The surface this binder covers has two parts: a helical face, where leucine and isoleucine lie among charged residues and histidines, and a region of strands bearing tryptophan and arginine. It belongs to a nucleic acid-binding protein from Streptomyces, and our sequence may be just one domain of it.

Here is the target: MSTDFPDDLVQLQRDLHATTADLKAFLDQHPGSPEPTDGWTDRPGEGYWRDRQREPSPGWSDDDKAREQELRQQLLDLIDQVHTHPYWESLTGPDLVKARMKLKHVDDEPDEG

And here is the starting minibinder, 86 residues long: SEEEEVKKVIIKVMKNNKILRDLFPDFVEPTLIFLIDIVLYYIEKIQGDEVRDLSAKRLEKLTAEALLLYANGPDSEFKKVIKENQ

In silico complex, binder last:
Amino acid sequence: MSTDFPDDLVQLQRDLHATTADLKAFLDQHPGSPEPTDGWTDRPGEGYWRDRQREPSPGWSDDDKAREQELRQQLLDLIDQVHTHPYWESLTGPDLVKARMKLKHVDDEPDEG
Amino acid sequence: SEEEEVKKVIIKVMKNNKILRDLFPDFVEPTLIFLIDIVLYYIEKIQGDEVRDLSAKRLEKLTAEALLLYANGPDSEFKKVIKENQ
């Protein structure tokens, strides 16, 4: 009816959300950078969310770097599949924009905020 | 500045990427300022990297990724930047 997305398109969007969550969980478990860095303490205090210092990072194992790359590639592949889905060919202008936003939020029912 | 470098890269990737142009059809100056913050947030807070440490090629790749993920992914990835946008 008002949300008549094809089942395969909805599944792609849900897979995109799940892979995003997996990447975020992976990154939360691997603080620092994939490559070794010395860190820094002298960034000018510009930007409300930006760190003013950063600890040195020893880098990640090859397995962890490969895993991040796999998750990142899965995300990019899913975004491409969502964008190139034939469903969008039936929509133009403001209707297309509204439909993309609606699909993006398909799993936001617990908290709209 | 890092902001000016990111600005140039956003313009470049928008020019070269049809998917991004389709996702951002009303690309104007105030939107560009917001997208710079999205890209910096992605690089620094999500990826744990720094613009000054990136090759030009990697900066382009991460810039495109940030914009694609912002447009297609859940808002929770960028909620802080979205809510605090000036």

Every structure here, and every verdict on binding, is computed rather than measured. Each design is built on the best so far, which we call the reference, and compared with it.

We begin with E2R and D75E. Given these edits, the design is expected to fall far short of the reference in binding. The binder's E2, in helix 1, pairs with the target's R43 and R50, while its D75, in helix 5, engages the target's K104 and H105. The edited binder cannot be placed reliably. Putting arginine beside arginines is a plausible cause, but the edits cannot be separated.

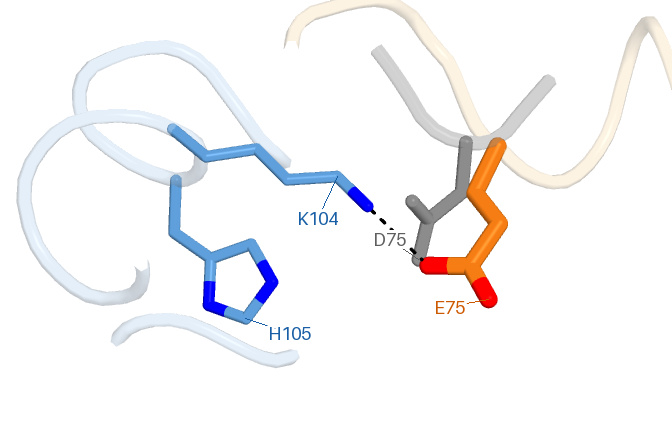
D75E beside the target's K104 and H105, with the old side chain gray, the new one orange and target residues blue. Dashes in these pictures mark polar contacts in a single prediction; the discussion ignores those that don't recur across predictions.

Introducing Q47N, in helix 3, is predicted to raise binding greatly. The shorter amide keeps the hydrogen bond to the target's R72 and now rests against its L27. In the following binder loop, D49 and D53 form salt bridges with the target's R54, and D53 hydrogen-bonds to its W40, while helix 3 gives up packing against the target's W49. Removing one methylene seems to let the loop settle onto the strands. This becomes our reference.

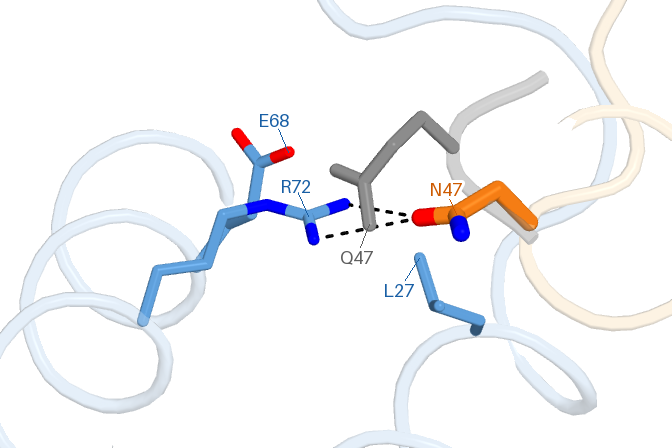
Q47N with the target's L27, E68 and R72.

The D53E variant of the binder loses predicted affinity. In the loop, aspartate holds the target's W40 and R54; glutamate only grazes its T37, and the binder's D49 also loses its salt bridge. The charge is the same, so side-chain length probably matters here.

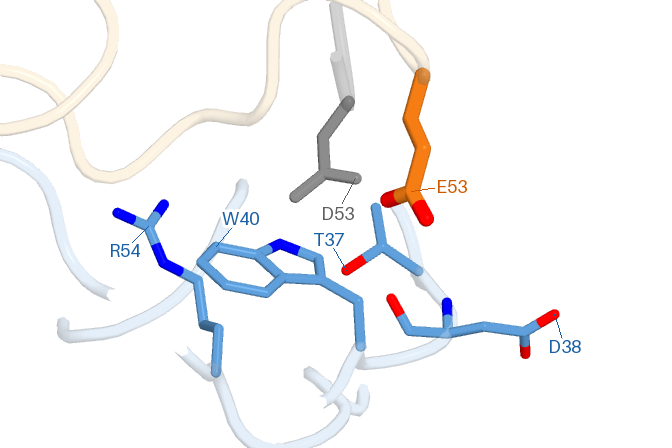
D53E with the target's T37, D38, W40 and R54.

The D49E variant shows essentially unchanged binding in the model. This loop residue trades its salt bridge with the target's R54 for packing against the target's S33, and the binder's E50 now leans on R54. These changes may cancel out. We keep D49.

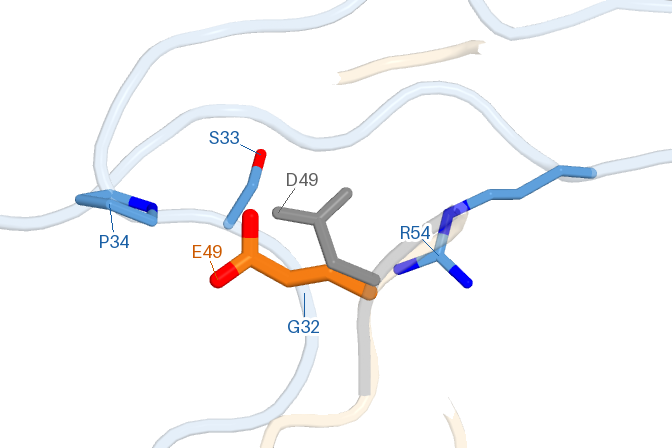
D49E with the target's G32, S33, P34 and R54.

Together, R52M and P74L are predicted to be strongly unfavorable for binding. Both sit in binder loops. Arginine at 52 lies against the target's W40 and pairs with its D42, whereas methionine finds no lasting partner. Proline at 74 rests on the target's H17 and T20; leucine meets its K24 instead. The whole binder sits differently, and we cannot blame either edit alone.

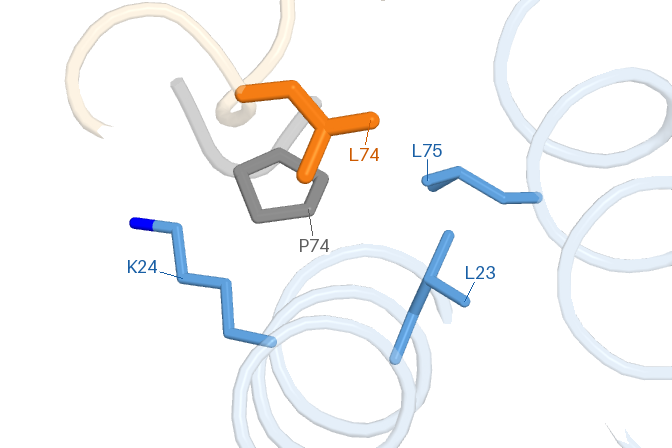
P74L with the target's L23, K24 and L75, the old binder laid onto the new pose.

With Y42F, computed binding comes out much weaker than for the reference. This helix 3 tyrosine only brushes the target's L23 and R72, and phenylalanine brushes R72 alone. The hydroxyl, which hydrogen-bonds to that arginine in the starting design, may help position it, but such light contacts do not explain so large a loss.

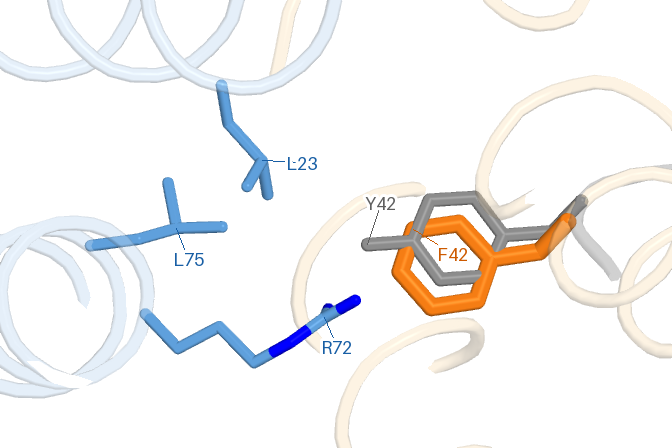
Y42F with the target's L23, R72 and L75.

Given A71G, the design is expected to bind far less well than the reference. Either residue just skims the target's K104, and although the binder's K61 loses its packing against the target's R72, the contacts explain little. Flexible glycine may destabilize the end of helix 4.

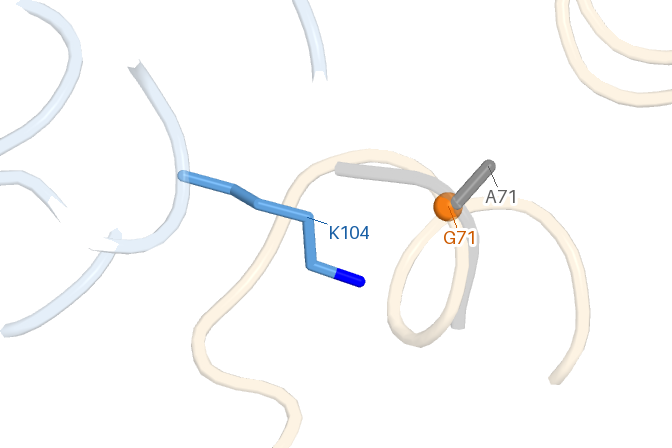
A71G beside the target's K104.

Introducing N47E is predicted to lower binding sharply. Asparagine at this helix 3 site touches the target's L27 and hydrogen-bonds to its R72; with glutamate, no dependable arrangement of the complex emerges. An acid near arginine sounds attractive, but glutamate is as long as the earlier glutamine, and the site appears to prefer a short, neutral amide.

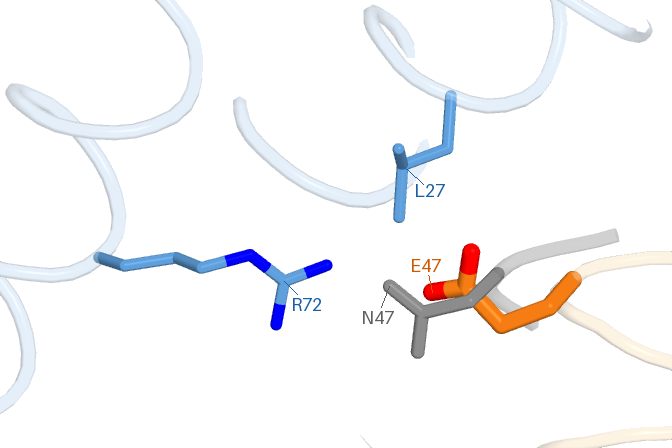
N47E with the target's L27 and R72.

The variant carrying L40Q and L68I loses a great deal of predicted affinity. In helix 3, glutamine reaches the target's W49, where leucine has no stable contact. In helix 4, isoleucine meets the target's I79, as leucine does. Elsewhere, helix 3 returns to W49 and the binder's D49 and D53 let go of the strands. That exchange may be the cost, though either edit could drive it.

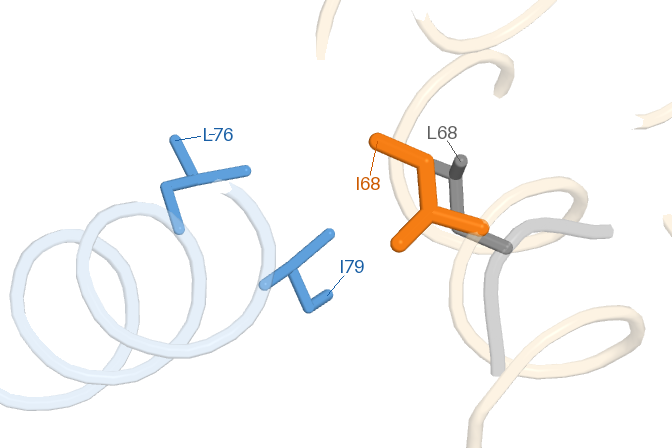
L68I with the target's L76 and I79.

The R58S variant shows greatly reduced binding in the model. This helix 4 arginine sits near the like charge of the target's R72, but also forms a salt bridge with its E68. Serine engages neither, and the binder's N47, D49 and R52 lose contacts too. The bridge seems to be worth more than any relief from repulsion.

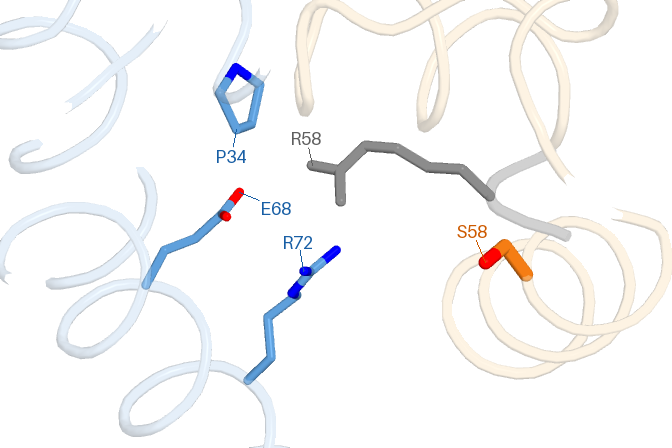
R58S with the target's P34, E68 and R72.

L69A is computed to be highly unfavorable for binding. From helix 4, leucine presses against the target's L75, while alanine scarcely reaches its I79. The binder's N47, D49 and R52 again lose contacts, which suggests that hydrophobic bulk here helps seat the wider interface.

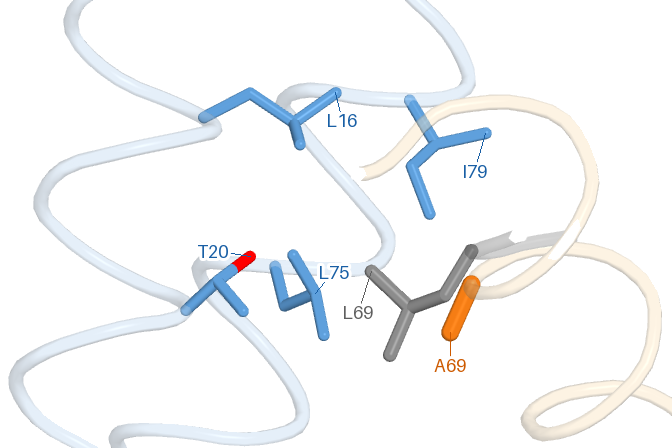
L69A with the target's L16, T20, L75 and I79.

With E44Y and P74Y, predicted binding comes out far weaker than for the reference. The binder's E44, in helix 3, has no regular partner, while its P74 lies on the target's H17 and T20. With both tyrosines, the binder's placement is too uncertain to read contacts from. Both designs that replace this loop proline fare badly, which hints that its compact, rigid ring matters, but each carries a second edit.

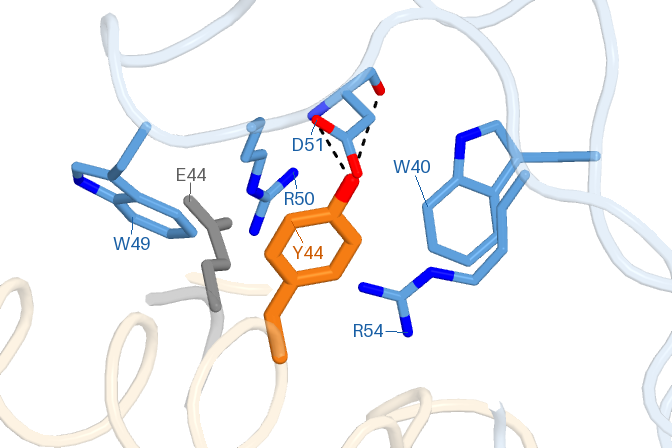
E44Y with the target's W40, W49, R50, D51 and R54.

Given N72V and K79E, the design is expected to surpass the reference in binding. At position 72, in helix 4, valine keeps the backbone hydrogen bond to the target's Q13 and extends the packing from its I79 to its V82. The binder's L69 now meets I79 as well. Binder position 79, in helix 5, makes no lasting contact before or after. A nonpolar side chain on a nonpolar patch is a plausible explanation, though neither edit is tested alone. Both go forward in the new reference.

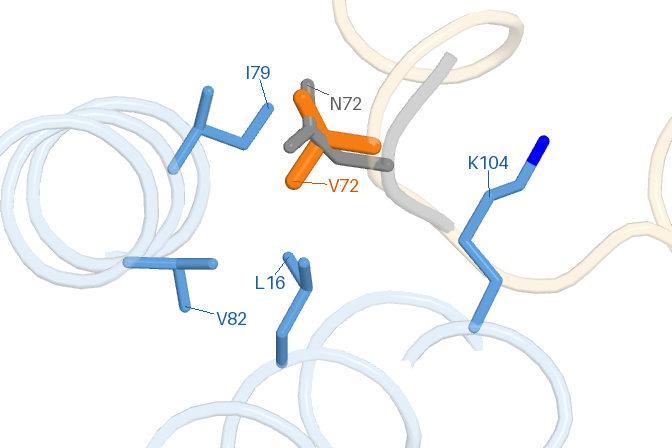
N72V with the target's L16, I79, V82 and K104.

Introducing E2Q and D53L is predicted to lower binding. Binder position 2 goes from no stable contact to a glancing one with the target's R43. Leucine at 53 can lie against the target's W40, but cannot supply aspartate's hydrogen bond to it or the salt bridge to the target's R54. The binder's D49 loses its bridge too, so the loop's missing polar contacts are the likely cost.

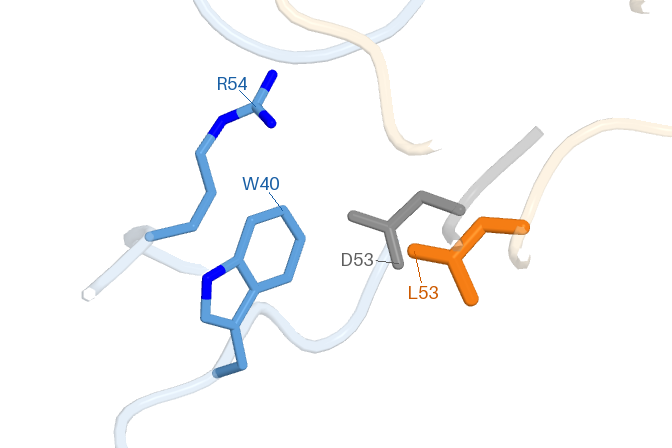
D53L with the target's W40 and R54.

The variant with L23Y and D37G loses affinity in the model. In helix 2, tyrosine covers the target's H83 and R100 just as leucine does, and binder position 37 has no steady partner either way. The binder's E77 even gains a salt bridge with the target's K24. The contacts leave the loss unexplained; a bulkier ring or a glycine within helix 3 could be responsible.

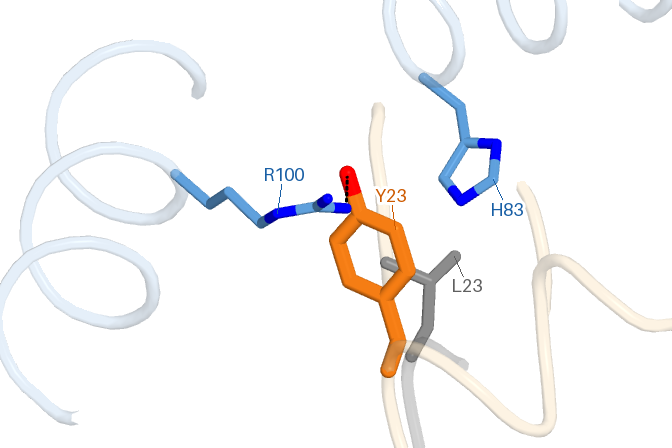
L23Y with the target's H83 and R100.

K61M is predicted to be roughly neutral for binding. In the current reference, this helix 4 lysine hardly touches the target's R72, whereas methionine lies against it. The added packing apparently buys little, and we keep lysine.

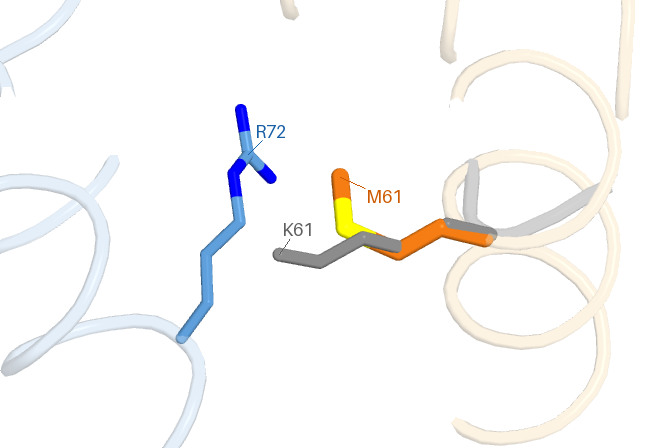
K61M beside the target's R72.

With E65D and L68Q, modelled binding comes out much weaker than for the reference. In helix 4, E65 packs and pairs with the target's R72, and L68 covers its I79. After the edits, no reliable complex is predicted. A shorter acid may miss the arginine, and a polar amide may suit isoleucine poorly, but we cannot apportion the loss.

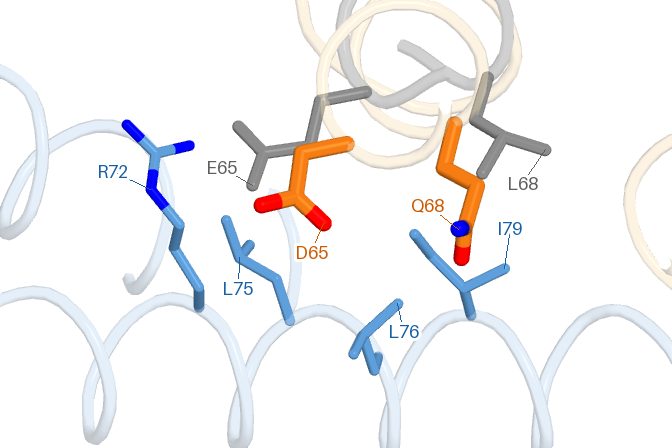
E65D and L68Q with the target's R72, L75, L76 and I79.

The E2Q variant shows about the same predicted binding as the reference. Neither side chain holds on to the target from this spot in helix 1, and we keep glutamate. This also points to D53L as the source of the loss when the two come together.

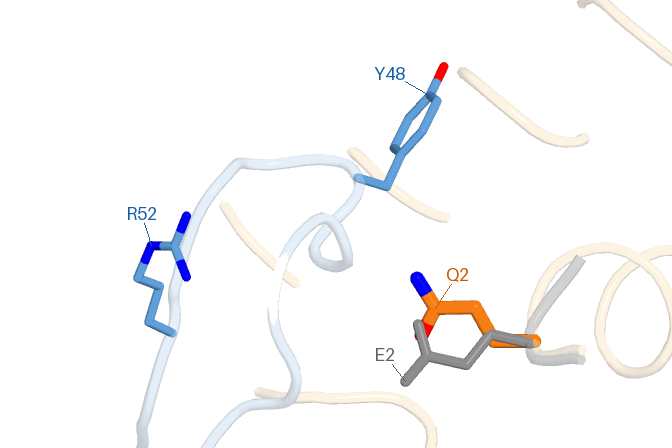
E2Q with the target's Y48 and R52.

V72A is predicted to be unfavorable for binding. Alanine preserves the backbone hydrogen bond to the target's Q13 but gives up valine's packing against its I79 and V82, and the binder's L69 comes off I79. Since the binder's E79 is still present, this supports a real contribution from the valine side chain.

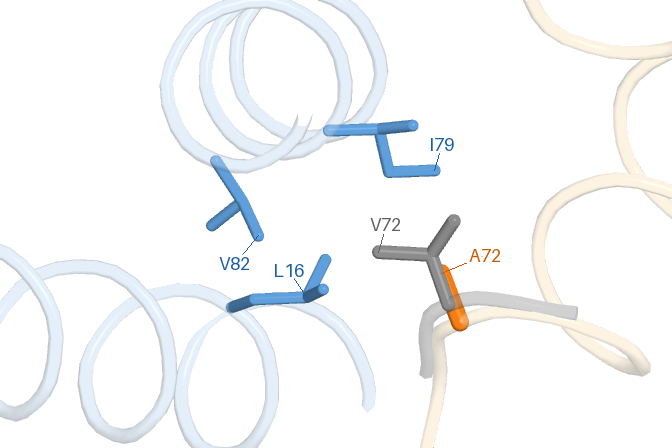
V72A with the target's L16, I79 and V82.

The best design overall therefore carries Q47N, N72V and K79E. It is predicted to bind far better than the start, with a confidently modelled interface.

Here is its sequence: SEEEEVKKVIIKVMKNNKILRDLFPDFVEPTLIFLIDIVLYYIEKINGDEVRDLSAKRLEKLTAEALLLYAVGPDSEFEKVIKENQ

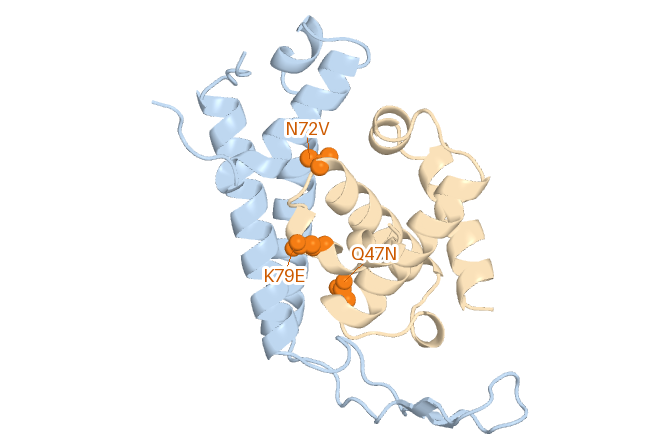
The whole final complex, target pale blue and binder pale orange, with the side chains changed by Q47N, N72V and K79E as orange spheres.

So what does this target want from a binder? On the helical face, the predictions favor hydrophobic side chains from helix 4: leucine at 69, valine at 72 and probably leucine at 68, covering the target's L75, I79 and V82. Around the target's R72, they favor a short amide at binder position 47 and tyrosine at 42, alongside glutamate at 65, with arginine at 58 reaching the target's E68. On the strands, they favor aspartate at binder position 53, holding the target's W40 and R54. The binder's L23, R52, P74 and D75 also look worth keeping, although, like its E65 and L68, they are only edited in pairs.

Binder positions 2, 49 and 61 tolerate glutamine, glutamate and methionine, respectively. The predictions argue against longer side chains at 47 and 53, trimming the hydrophobic residues of helix 4, glycine in the helices, and gaining contact with the target's W49 at the expense of the loop's hold on its W40 and R54.